# Side-chain replacements in a minibinder against fatty acid binding protein 5

The target is fatty acid binding protein 5 from Sauria.

Target sequence: MAIDALLGKWCLVSSEGFEEYMKELGVGMAMRKMGSMAKPDVYIIKDGDTITIKTESTFKTSQFSFKLGEKFEENTLDGRKTQTLVSLKDDGSLIQEQEWDGKKTTITRKLVDGQLVVVSSVPLSDLQVLLVGSLKCNS

Starting minibinder sequence: SRFDHLSDRTREELVEFLFRAFQHYLEFLRAAGGAEEREEILEEYIDQFLYMADDKGVDIPRRRVRRLYDELYAESSDRARRRILRRFIQN

All structures and binding changes described here are computed predictions, not measurements.

Trial 1. K56L replaces a lysine in binder helix 2 that hydrogen-bonds to the backbone of target S57 and T58 and rests against T58. The variant is predicted to bind far more loosely than the starting design, which remains the parent, the design on which the next replacement is made. No reliable complex emerges. A leucine side chain cannot donate hydrogen bonds, so a polar anchor on this target loop is probably lost.

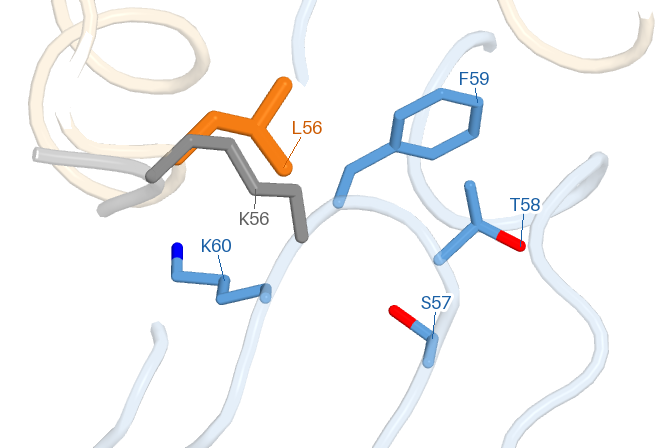
K56L beside target S57, T58, F59 and K60, with the old side chain gray, the new one orange and target residues blue. Dashes in these pictures mark polar contacts in a single prediction; the description keeps to bonds found in a majority of the models.

Trial 2. E13Y changes a glutamate in binder helix 1 that only grazes target T58. In the model, this binder binds far more weakly than the parent, and E13 stays. The variant has no dependable placement on the target. Loss of so slight a contact hardly explains this, though a rigid ring may be difficult to fit beside the loop.

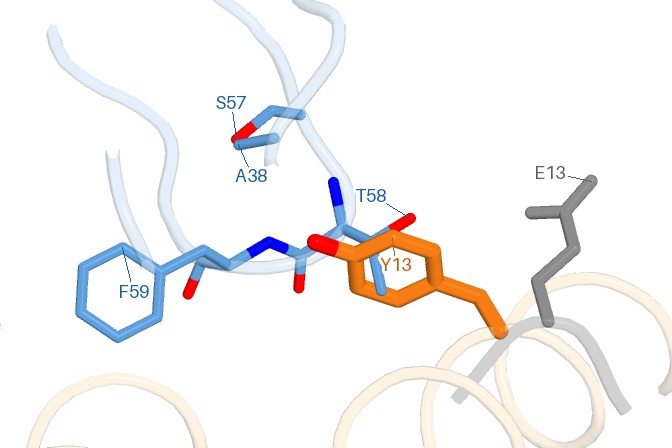
E13Y laid onto the parent's pose, with target A38, S57, T58 and F59.

Trial 3. E44Y replaces a glutamate in binder helix 2 that lies against target M29 and hydrogen-bonds to the backbone of M29 and A30. Against the parent, it loses heavily on predicted binding and is dropped. Its bound arrangement is uncertain. A carboxylate suits the exposed backbone NH groups at the start of a target helix, and tyrosine probably cannot cap them in the same way.

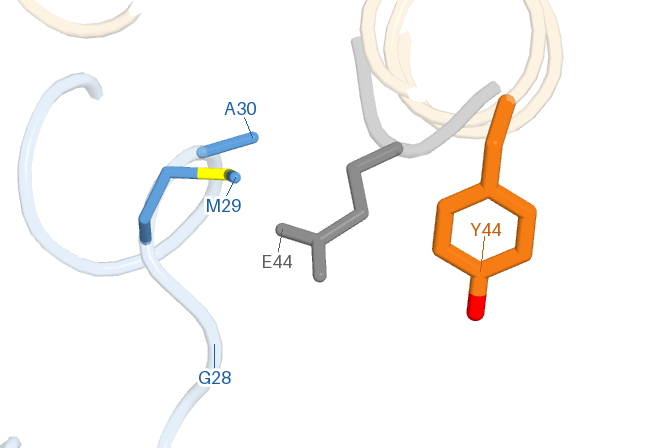
E44Y superimposed on the parent's pose, with target G28, M29 and A30.

Trial 4. D55E lengthens an aspartate in binder helix 2 that touches target K60 and hydrogen-bonds to the backbone of T61. The replacement seems to hurt modelled binding severely, so D55 is retained. No convincing interface forms. Since the charge is unchanged, the likely problem is reach: an extra methylene could carry the carboxylate past its backbone partner.

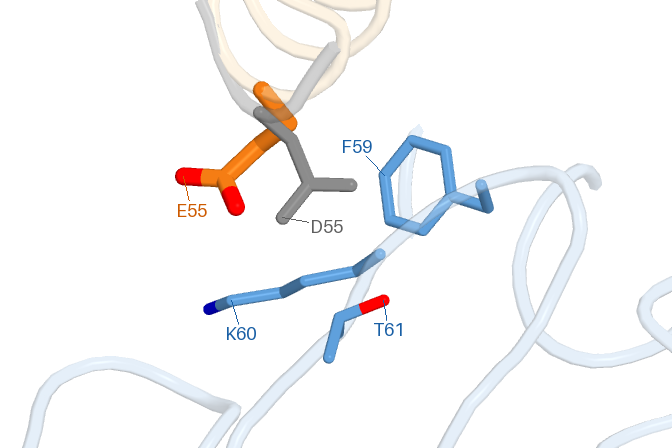
D55E with target F59, K60 and T61.

Trial 5. F28Y adds a hydroxyl to a ring in binder helix 1 that contacts target M29 and K33. The computed binding is looser than the parent's, and the replacement is set aside. Tyrosine meets the same residues, so the contacts do not explain the loss.

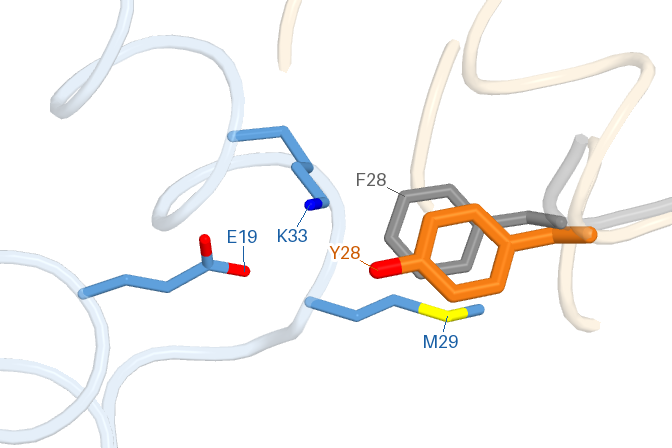
F28Y with target E19, M29 and K33.

Trial 6. R20E reverses the charge of a residue in binder helix 1 that leans on target M37. This binder is predicted to bind more strongly than the parent and takes its place. Glutamate keeps the M37 contact. Removing a long, positive side chain may ease crowding, or reduce repulsion from a target helix that carries K33.

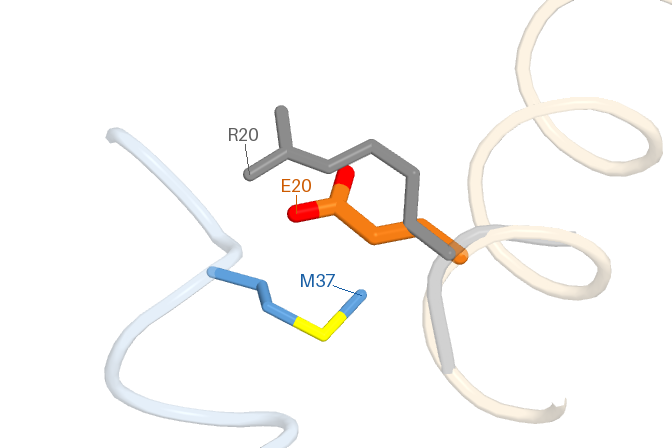
R20E with target M37.

Trial 7. Y45W enlarges an aromatic residue in binder helix 2 that, in the present parent, touches target M29, A30 and M34. It wins against the parent on computed binding and is carried forward with R20E. Tryptophan keeps those contacts and also reaches target K33. Its broader ring probably covers more of the nonpolar surface formed by the methionines and the lysine's hydrocarbon stem.

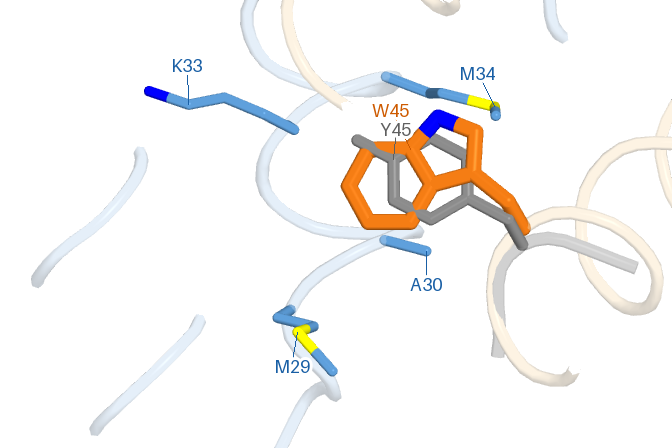
Y45W with target M29, A30, K33 and M34.

Trial 8. R9Y replaces an arginine in binder helix 1 that has no persistent contact with the target. The change appears to hurt predicted binding and is discarded. Tyrosine finds no lasting partner either. Elsewhere, binder E44 gains contact with target A30, while binder K56 loses its hydrogen bond to the target T58 backbone. That loss may account for the result, although how position 9 brings it about is unclear.

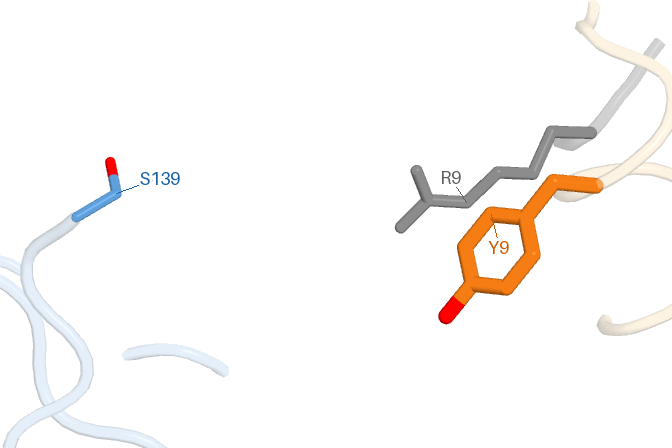
R9Y with target S139.

Trial 9. Q48A shortens a glutamine in binder helix 2 that sits against target A30, M31 and M34. The variant is expected to bind more tightly than the parent, and Q48A joins R20E and Y45W. Alanine touches the same target residues. A methyl group may fit this nonpolar patch without the cost of burying an amide, and alanine also favors helix formation.

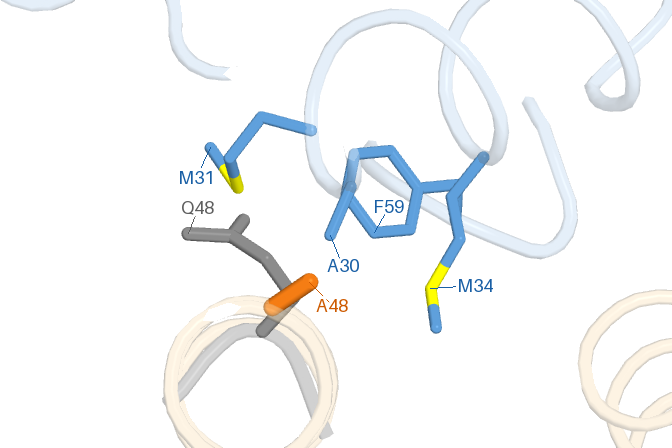
Q48A with target A30, M31, M34 and F59.

Trial 10. E13R puts a positive charge in binder helix 1, where glutamate brushes target T58. This binder is modelled to bind about as strongly as the parent, which is kept. Arginine likewise makes only glancing contact with T58. Charge seems unimportant here, suggesting that tyrosine's difficulty in trial 2 comes from its shape or aromatic character.

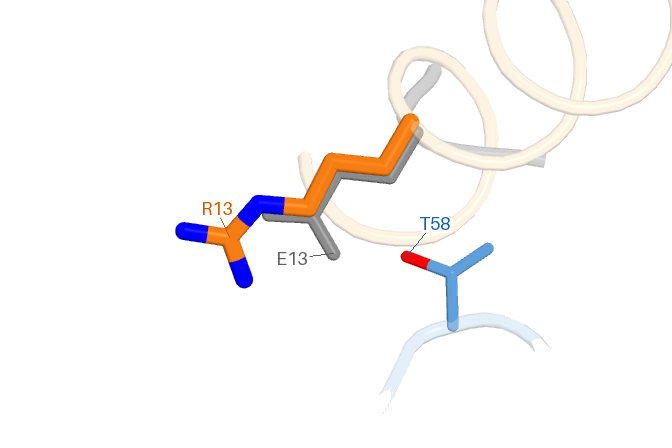
E13R with target T58.

Trial 11. A21L enlarges an alanine in binder helix 1 that nestles against target M34 and M37. Compared with the parent, it loses on predicted binding, and alanine stays. Leucine touches both methionines, and binder Y51 gains contact with M34. However, binder W45 parts from target M34, binder A48 parts from target M31, and binder K56 loses its hydrogen bond to the target S57 backbone. The added bulk seems to disturb the surrounding fit.

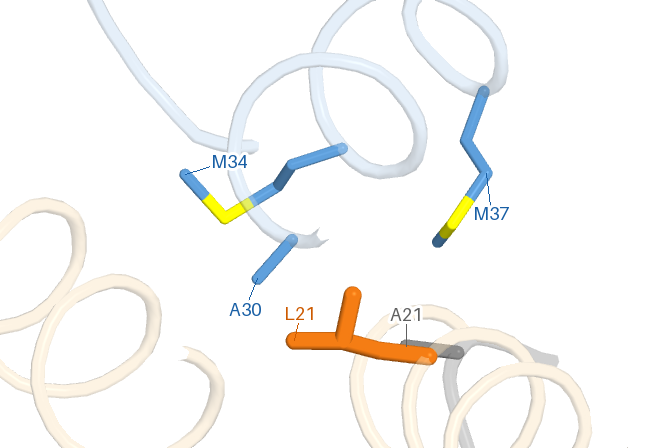
A21L with target A30, M34 and M37.

Trial 12. D8R reverses a charge in binder helix 1 at a position with no stable target contact. The replacement looks neutral for computed binding and is not adopted. Arginine also stays clear of the target, which probably explains why the charge matters little.

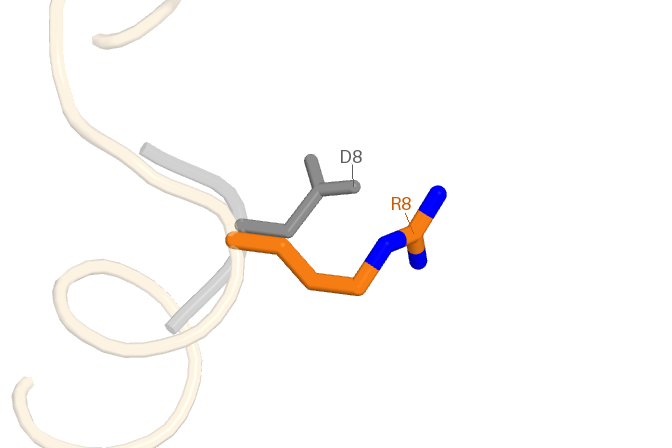
D8R, with no target residue near enough to draw.

Trial 13. F28Y is made again in binder helix 1, now in a parent whose phenylalanine touches only target M29. In predicted binding, the variant is about level with the parent, so F28 remains. Tyrosine preserves the M29 contact. Taken with trial 5, this suggests that the hydroxyl's cost depends on the surrounding residues, with no benefit in either setting.

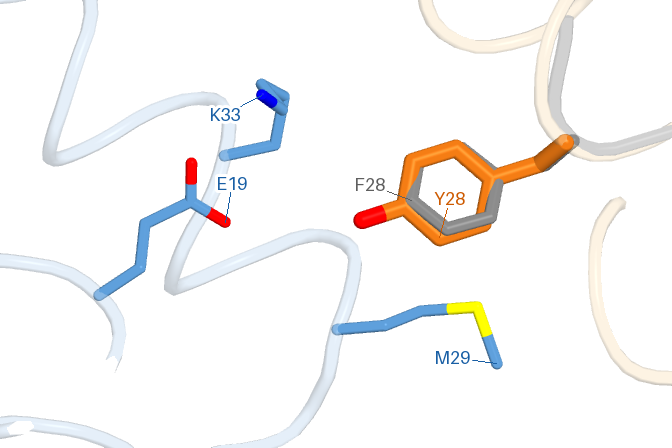
F28Y with target E19, M29 and K33.

Trial 14. W45Y restores the original tyrosine in binder helix 2, where tryptophan now covers target A30, K33 and M34. This binder is computed to bind far more weakly than the parent, and W45 is retained. No trustworthy bound structure results. The variant differs from the design accepted in trial 6 only by Q48A, so the benefit of that alanine appears to depend on tryptophan. Smaller side chains at both binder positions 45 and 48 may leave the patch around target M34 poorly covered.

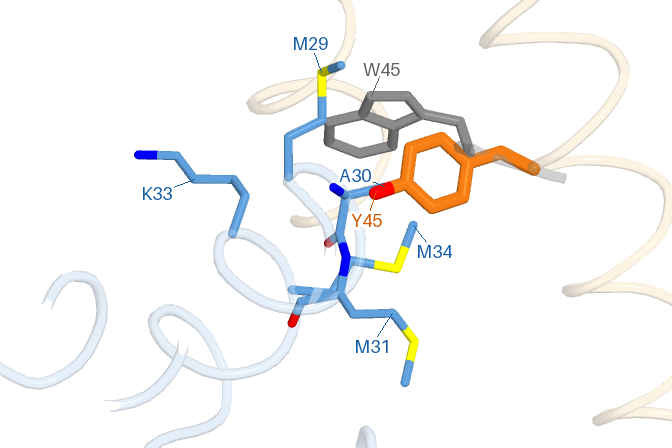
W45Y laid onto the parent's pose, with target M29, A30, M31, K33 and M34.

Trial 15. Q90F replaces a glutamine in binder helix 4 that makes no sustained contact with the target. It roughly ties with the parent on modelled binding and is left behind. Phenylalanine does not engage the target either, so its hydrophobic surface presumably has nothing to add.

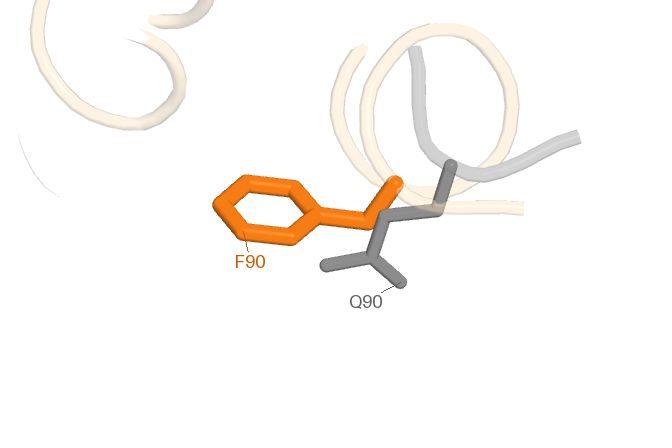
Q90F, with no target residue within drawing distance.

Trial 16. A21F places an aromatic ring in binder helix 1, where alanine meets target M34 and M37. The replacement appears to weaken predicted binding and is rejected. Phenylalanine keeps those contacts and adds target A30, and binder M52 now reaches target M34, but binder W45 loses M34. Both large residues tried at position 21 break this tryptophan contact, which may be worth more than the contacts gained.

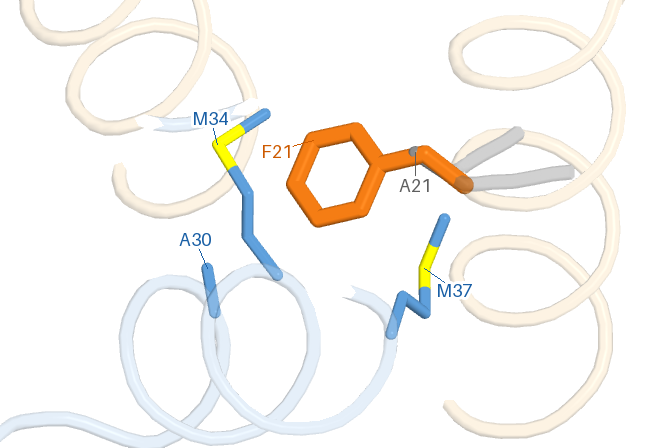
A21F with target A30, M34 and M37.

Trial 17. R2L changes a loop arginine near the binder's N terminus that has no regular target partner. Its expected binding is much like the parent's, and R2 stays. Leucine also remains outside the interface, consistent with the lack of effect.

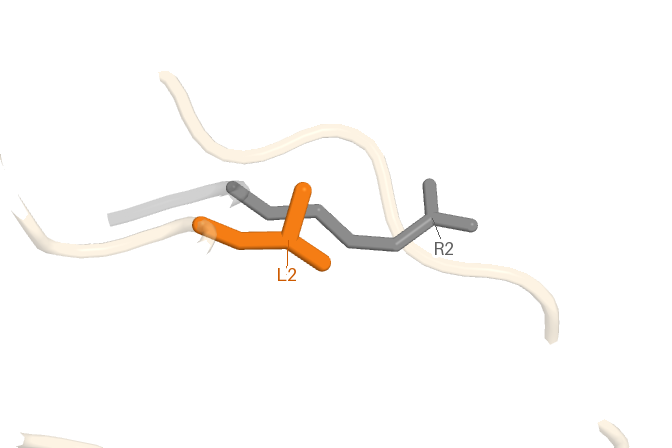
R2L, with no target residue close enough to show.

Trial 18. E20V replaces the glutamate in binder helix 1 that rests on target M37. This binder is predicted to bind about as strongly as the parent, which keeps E20. Valine maintains the M37 contact. Because an uncharged residue serves equally well, the gain in trial 6 probably owes more to removing arginine than to adding a negative charge.

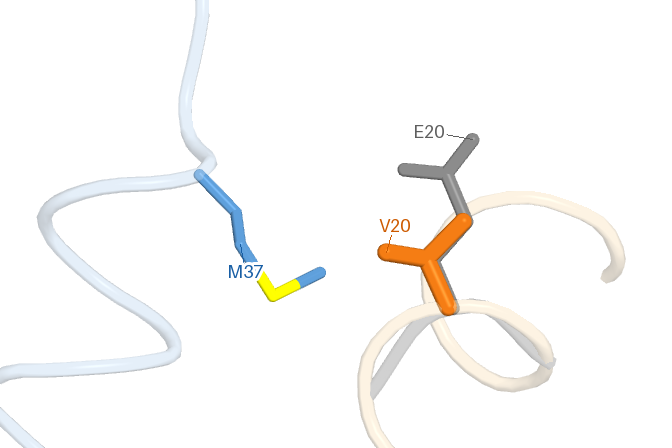
E20V with target M37.

Trial 19. F49L trims a phenylalanine in binder helix 2 that only skims target M34. Against the parent, it loses by a wide margin on computed binding, and F49 is kept. The variant cannot be placed on the target with confidence. The marginal contact does not explain this; the ring may instead support the binder's own helical packing.

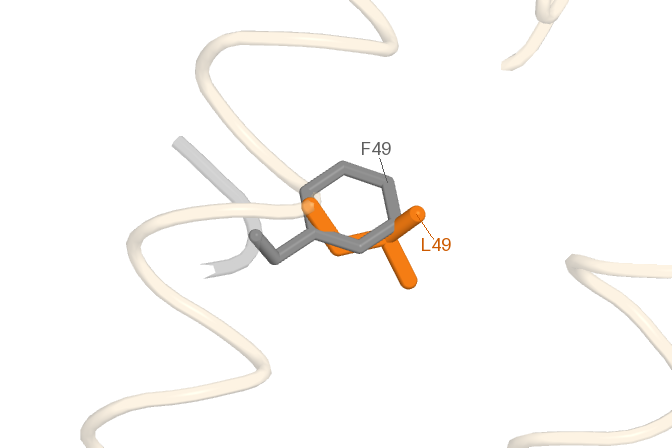
F49L superimposed on the parent's pose, with no target residue near enough to draw.

The best design is the one from trial 9, carrying R20E, Y45W and Q48A. It is predicted to bind far better than the starting design, and its interface is modelled with confidence.

Final sequence: SRFDHLSDRTREELVEFLFEAFQHYLEFLRAAGGAEEREEILEEWIDAFLYMADDKGVDIPRRRVRRLYDELYAESSDRARRRILRRFIQN

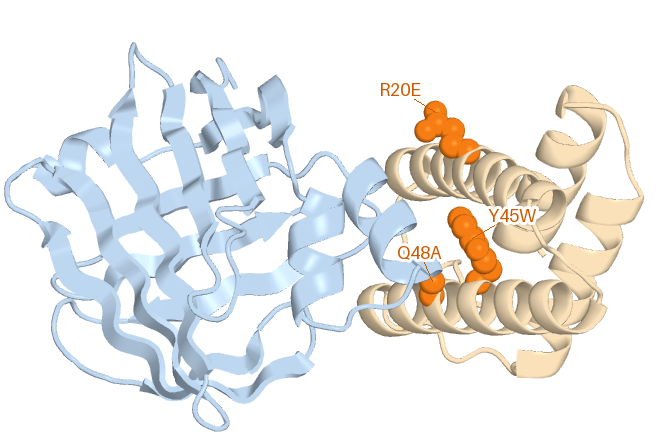
The whole final complex, with the target pale blue, the binder pale orange and the side chains changed by R20E, Y45W and Q48A as orange spheres.

The predictions favor a closely fitted nonpolar surface over the target helix bearing M29, A30, M31, M34 and M37. On the binder, this means a broad tryptophan at 45 paired with alanine at 48, a small residue at 21, and glutamate or valine in preference to arginine at 20. Binder F28, together with the untested H24 and I41, extends this surface. Binder L14, F17, Y51 and M52, also untested, cover the target loop around T58 and F59, and Y51 hydrogen-bonds to the backbone of target L77.

Around this surface, the predictions favor polar side chains that reach the target's backbone: binder E44 for target M29 and A30, binder K56 for target S57 and T58, and the short binder D55 for target T61, with a salt bridge to K60. They disfavor the replacements tried at these anchors, even the conservative D55E, as well as bulk at binder position 21, tyrosine at 9 or 13, and leucine in place of F49. The changes tried at the outlying binder positions 2, 8 and 90 offer no predicted gain.